# Designing a minibinder against a pentapeptide repeat protein

The target is a pentapeptide repeat-containing protein from Betaproteobacteria.

Target sequence: MTREGETFATSEDVRKALAESDEIFRYCHFETAQLEGGDSDGVFLSCTFQDFKWYWGIFNLALFVGCKFVGCTFRGTAFSGCRFVECSFTECHFLADNLGGLCSASETNTYGCSATDCVGFNELFQQTGAT

Starting binder: NDILEFLEYRLQRKLSQSKKRLNEIEQNIARAKALYAKYADDPEQVKFLEKMLKKLERVKEDLEDKIDELQDEIEEVEEEERRDR

Modelled complex:
């Protein structure tokens, strides 16, 4: 089933939505959440993630197309087998947890993505900003 | 059945990545325990590290449950593949 045009505005609502296995989200909004652990394998089409904070999470074979990430913080979070296609990241931070555990990316690709005022984006996704 | 084979392949990949993630979380727990021992005389650090350890143990348990769910799903798909020949 496809979830369309929904707004998930609490940490509990966001956590439950992201945990739905192989779910497709189109024009959805994931707002103001703080999550610890958990996983998501969703397909996100033209979704927004605003002020989303995730500690120790994993996006596992997730797909993001035309998504906007604004003011998001990922700490010690893994991106495994993910694809980001024509996504934008604004004021996003990819940081270690408070124990020195870094974010990681494996088998993860970005294509046509932009990053503005971000910390750790290029290091994590191995983009050098070669302009 | 090509659909069942693709579904199993995708589940096996998720399982592999989840097991890798579990190892990373276990390393974080070990690191937190080492810091707890190192800063045992600092009440603010002890309180902080106890909180972090409690959260990490919950994260680990939830991930272990997810791994069990993935294994169960794989078994179900494999059973359906056998019935389909």
């Amino acid at each position: 089933m496809t979830r369309e045009g929904e707004t998930f505005a609490t940490s509990e609502d966001v956590r439950k939505a992201l945990a739905e296995s192989d779910e497709i989200f189109r024009y959805c909004h994931f707002e103001t959440a703080q999550l610890e652990g958990g996983d998501s394998d969703g397909v996100f089409l033209s979704c927004t993630f605003q002020d989303f904070k995730w500690y120790w999470g994993i996006f596992n074979l997730a797909l993001f197309v035309g998504c906007k990430f604004v003011g998001c913080t990922f700490r010690g979070t893994a991106f495994s087998g993910c694809r980001f296609v024509e996504c934008s990241f604004t004021e996003c931070h990819f940081l270690a947890d408070n124990l020195g555990g870094l974010c990681s990316a494996s088998e993860t690709n970005t294509y046509g993505c932009s990053a503005t005022d971000c910390v750790g984006f290029n290091e994590l996704f191995q983009q050098t900003g070669a302009t | 059945n090509d659909i069942l084979e693709f579904l199993e392949y995708r589940l096996q990949r998720k399982l592999s990545q989840s097991k890798k993630r579990l190892n990373e979380i276990e390393q974080n727990i070990a690191r937190a325990k080492a810091l707890y021992a190192k800063y045992a005389d600092d009440p603010e650090q002890v309180k902080f590290l106890e909180k972090m350890l409690k959260k990490l143990e919950r994260v680990k348990e939830d991930l272990e449950d997810k791994i069990d769910e993935l294994q169960d799903e794989i078994e179900e798909v494999e059973e359906e593949e056998r019935r389909d020949r």

All structures and binding outcomes here are computed predictions, not assay measurements.

## The acidic patches and Leu61

The first variant carries E26M and K55R, and its predicted affinity matches the starting design's, so the start remains the running best. Binder position 26 makes no steady contact either way. Arg55, like the lysine, pairs with the target's Glu36 and lies against its Trp56.

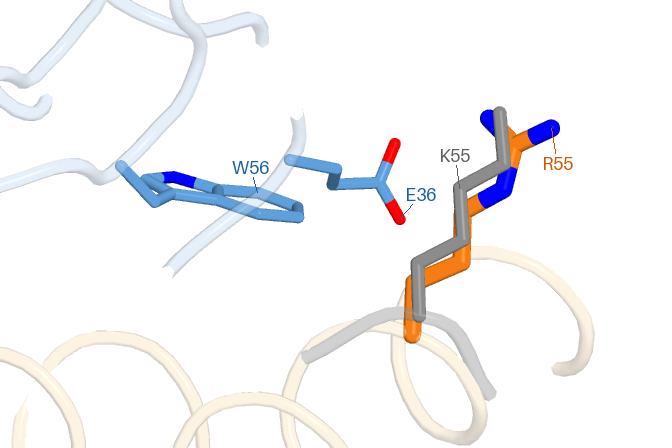
K55R beside the target's Glu36 and Trp56, with the old side chain gray, the new one orange and target residues blue. Only one of the repeated predictions is pictured each time, with dashes for its possible hydrogen bonds; the description keeps to bonds found in a majority of the models.

R10L, E24D and L35F together produce far looser predicted binding than the running best. The binder's Arg10 had salt-bridged the target's Asp22 and hydrogen-bonded the backbone of Asp41 and Leu61, while the other two positions only grazed the surface. The variant cannot be placed reliably, so the cause is unclear.

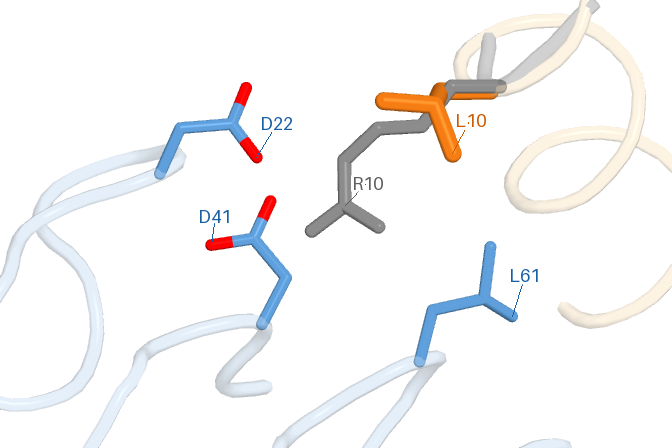
R10L near the target's Asp22, Asp41 and Leu61, with the variant laid onto the earlier design's pose.

In this model, R10K, Q17M and A32L leave the binder far worse at binding. Its Lys10 keeps only the bridge to the target's Asp22, Met17 spreads from target Ser80 onto Leu61 and Glu107, and Leu32 still meets target Leu99. The binder's Phe48 and Lys55 also lose contacts, so the added bulk may unseat the second helix.

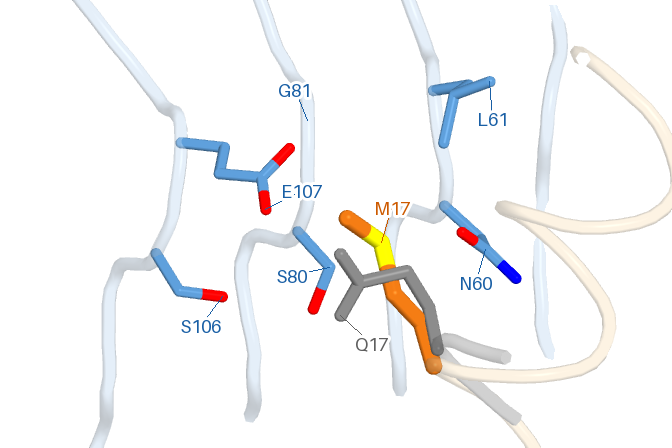
Q17M among the target's Leu61, Ser80 and Glu107.

With R10I, F48L and L49V, predicted affinity is about retained. The binder's Ile10 touches the target's Leu61 but makes no polar bonds, and positions 48 and 49 lose touch with target Asn98 and Leu99. Arg10 therefore looks dispensable, and its loss alone probably explains neither earlier drop.

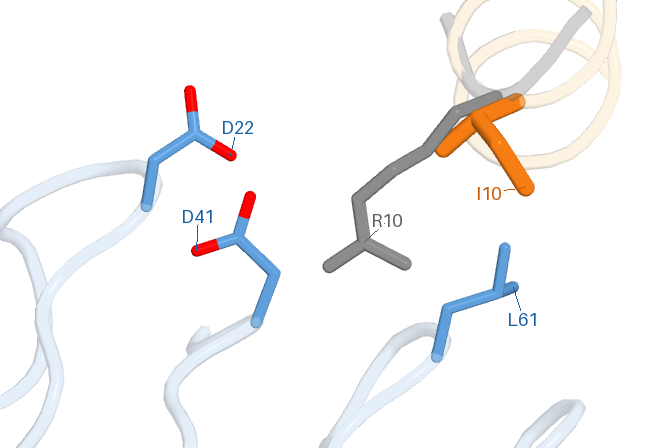
R10I near the target's Asp22, Asp41 and Leu61.

## The Trp56 and Leu99 surface

R31K, F48D and K55R produce equivalent predicted binding. The binder's Lys31 stays against the target's Leu99 without the arginine's hydrogen bond to its backbone. Asp48 leaves target Asn98, and Arg55 keeps the bridge to target Glu36 but slips off Trp56. These lost contacts seem to matter little.

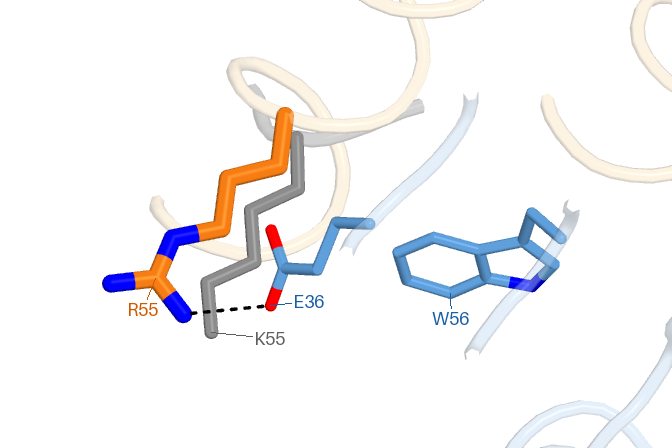
K55R with the target's Glu36 and Trp56.

K14N, L49W and L56M appear to leave the modelled binder far worse at binding, and no trustworthy pose emerges. The binder's Lys14 had bridged the target's Asp22 and Asp41, its Leu56 had rested on target Trp56, and its Leu49 had brushed Leu99. Removing a charge between two carboxylates is a plausible cause, though not an isolated one.

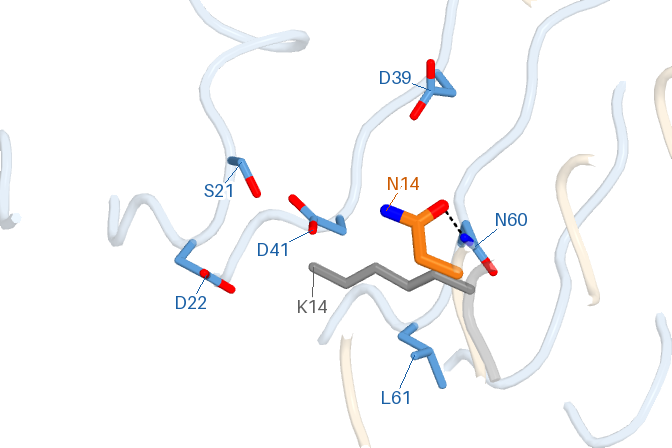
K14N near the target's Asp22, Asp41 and Asn60.

For K14Y, R21Y and F48T, predicted affinity is greatly diminished, again without a dependable pose. The binder's Arg21 had lain across the target's Trp56, Ile58 and Ala78, hydrogen-bonding to nearby backbone. Position 48 has tolerated change, so suspicion falls on tyrosine at 21 or the repeated loss of Lys14.

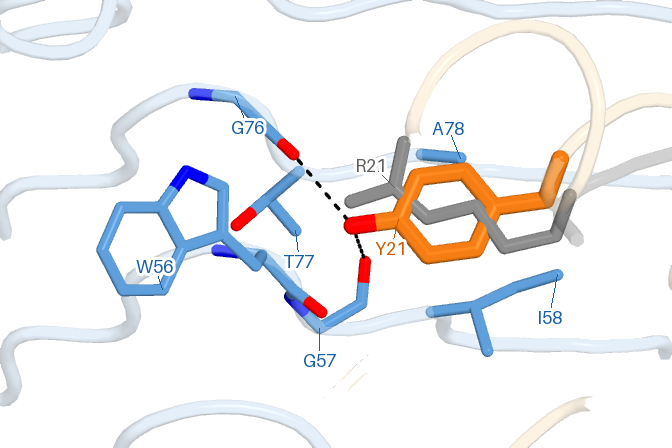
R21Y by the target's Trp56, Gly57, Ile58, Gly76 and Ala78.

R31L, F48H and K55R give predicted binding on a par with the running best. The binder's Leu31 touches the target's Leu99 without a hydrogen bond, His48 finds no steady partner, and Arg55 keeps both of the lysine's partners. Nonpolar contact apparently suffices at 31.

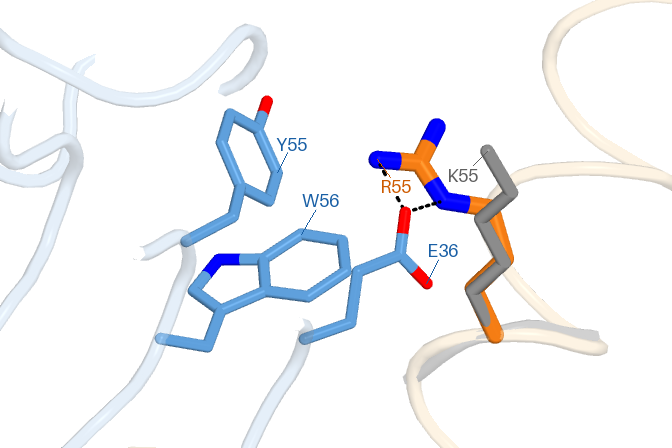
K55R beside the target's Glu36, Tyr55 and Trp56.

In the model, L35M and L56D leave the binder much worse at binding. Its Met35 skims the target's Leu99 as the leucine did. Asp56, however, trades contact with target Trp56 for a hydrogen bond to Tyr55, and the binder's Met52 leaves the indole too. A carboxylate probably suits this hydrophobic spot poorly.

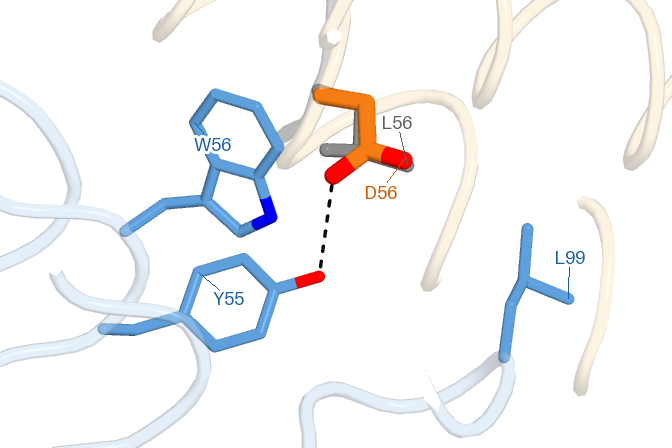
L56D near the target's Tyr55, Trp56 and Leu99.

With N28L and M52T, predicted affinity improves, and this variant becomes the running best. Binder position 28 exchanges a hydrogen bond to the target's Asp97 for nonpolar contact with Leu99. Thr52 keeps the methionine's contact with target Trp56, adds Leu99 and hydrogen-bonds to Asn98. Better burial of Leu99 is a likely reason, with either edit possibly responsible.

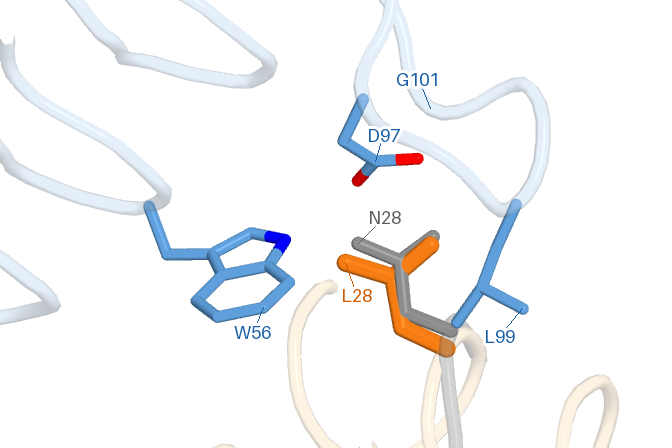
N28L among the target's Trp56, Asp97, Leu99 and Gly101.

## Around Asn60 and the neighbouring aspartates

R13K and K14S produce looser predicted binding than the new running best. The binder's Lys13 preserves the arginine's contacts with the target's Leu61 and Glu107. Ser14 hydrogen-bonds to target Asn60 but loses the bridges to Asp22 and Asp41, and the binder's Arg10 releases Asp22 as well. This strengthens the case for Lys14.

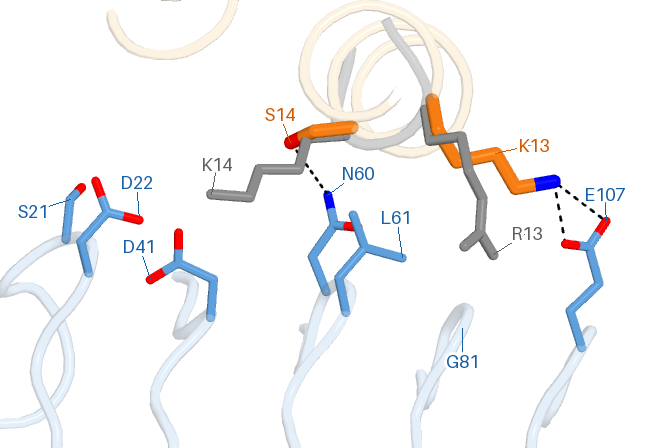
K14S and R13K near the target's Asp22, Asp41, Asn60, Leu61 and Glu107.

S18R, L49S and K66Q leave the modelled binder far worse at binding. Its Arg18 abandons the serine's hydrogen bond to the target's Asn60 and bridges Asp39, which Gln66 now only grazes. Ser49 loses a faint contact with target Leu99. The binder's Lys14 also leaves Asn60, suggesting that arginine crowds this spot.

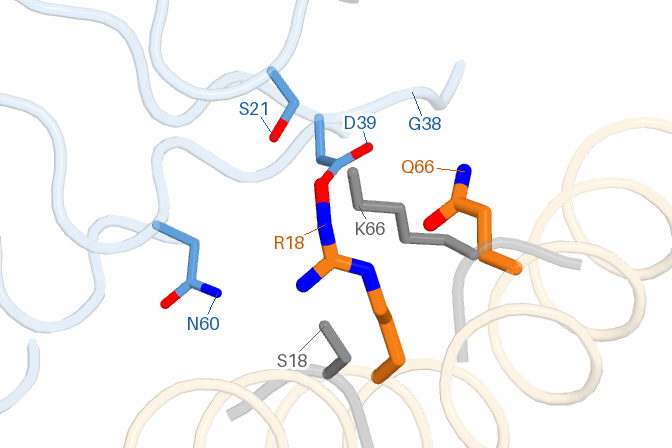
K66Q and S18R near the target's Asp39 and Asn60.

## From Leu99 across Trp56 to Asn60

With E24Q, T52I and K55Y, predicted affinity is diminished. The binder's Gln24 remains marginal, near the target's Ser104. Ile52 keeps the threonine's neighbours but cannot hydrogen-bond to target Asn98, and Tyr55 holds target Trp56 but loses Glu36. The missing salt bridge may matter, since arginine, which keeps it, is tolerated.

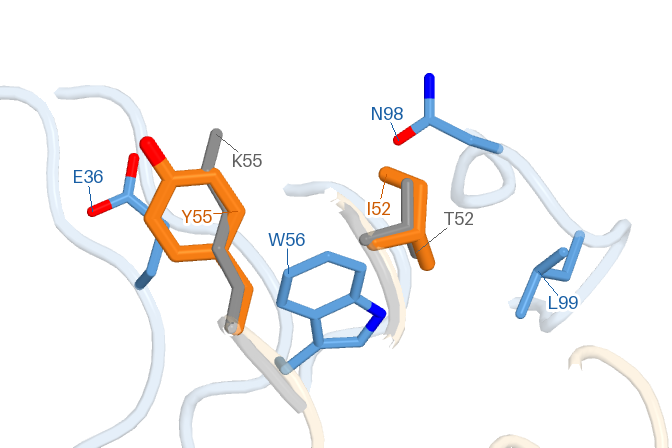
T52I and K55Y with the target's Glu36, Trp56, Asn98 and Leu99.

R31P and L56F produce much looser predicted binding. The binder's Pro31 loses the target's Leu99, as does its Leu28, while Phe56 reaches Leu99 in addition to target Trp56. Proline may distort the first helix, or the phenyl ring may displace Leu28.

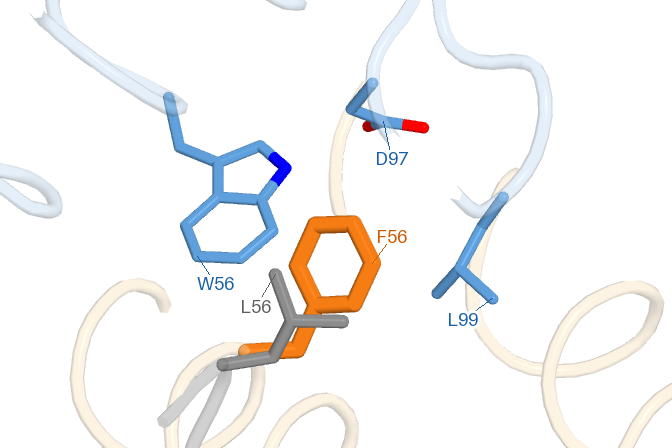
L56F among the target's Trp56, Asp97 and Leu99.

In this model, Q17N, R21F and E57N leave the binder better at binding, and they join the running best. Its Asn17 retains the target's Ser80 and gains a hydrogen bond to Asn60. Phe21 gives up the arginine's backbone hydrogen bonds and covers target Trp56, Gly57, Ile58 and Ala78, a nonpolar patch that plausibly suits a phenyl ring. The earlier tyrosine came with the loss of Lys14, so it says little against aromatics here. Binder position 57 has no steady contact before or after, and Thr52 loses its bond to target Asn98, which thus seems optional.

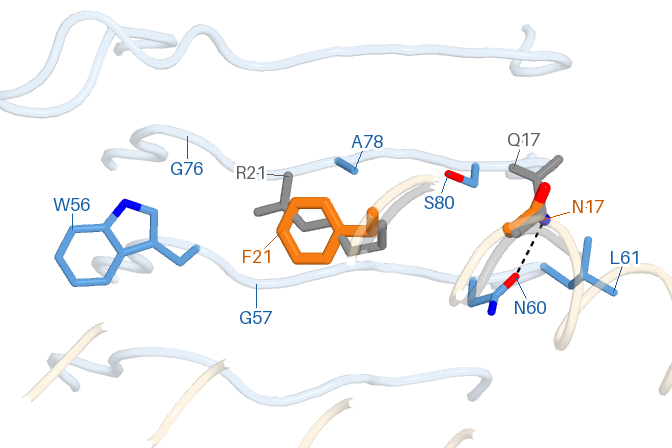
R21F and Q17N by the target's Trp56, Gly57, Asn60, Ala78 and Ser80.

With S18A, R31K and R85S, predicted affinity is about retained, and the running best stands. The binder's Ala18 loses the hydrogen bond to the target's Asn60, Lys31 reproduces the arginine's contacts with target Leu99, and position 85 stays clear of the interface. Small size may matter more at 18 than the hydroxyl does.

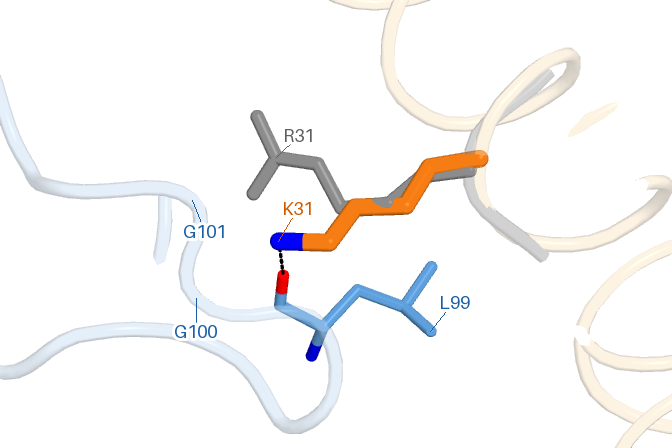
R31K beside the target's Leu99, Gly100 and Gly101.

## What this target wants

The best design carries Q17N, R21F, N28L, M52T and E57N. It is predicted to bind far better than the start, with a confidently modelled interface.

Final binder: NDILEFLEYRLQRKLSNSKKFLNEIEQLIARAKALYAKYADDPEQVKFLEKTLKKLNRVKEDLEDKIDELQDEIEEVEEEERRDR

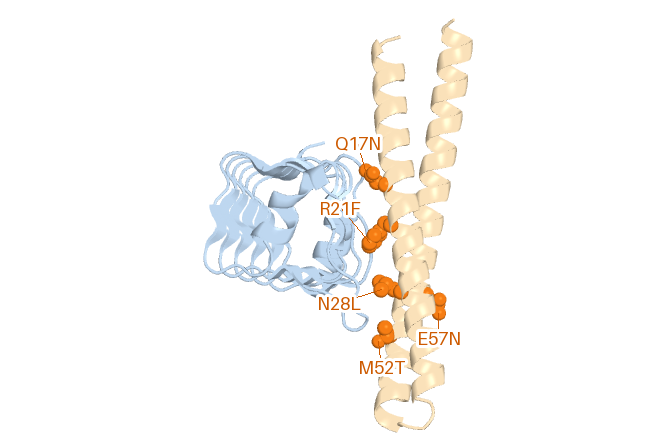
The final complex, with the target pale blue, the binder pale orange and side chains that differ from the start as orange spheres.

The predictions favor nonpolar cover for the target's Trp56 and Leu99, supplied by the binder's Phe21, Leu28, Thr52 and Leu56. Near the target's Asn60 they favor short side chains: asparagine at binder position 17, and serine or alanine at 18.

They also favor positive charges facing the target's acids. The clearest is the binder's Lys14, between Asp22 and Asp41, followed by lysine or arginine at 55 for Glu36. The binder's Arg13 and Lys66 add bridges to Glu107 and Asp39, while positions 10, 31 and 48 accept some substitution.

Every variant replacing the binder's Lys14 or Leu56 is predicted to bind worse, as are those with arginine at 18 or proline at 31. These changes are best avoided, though each comes with other edits and its individual cost remains an inference.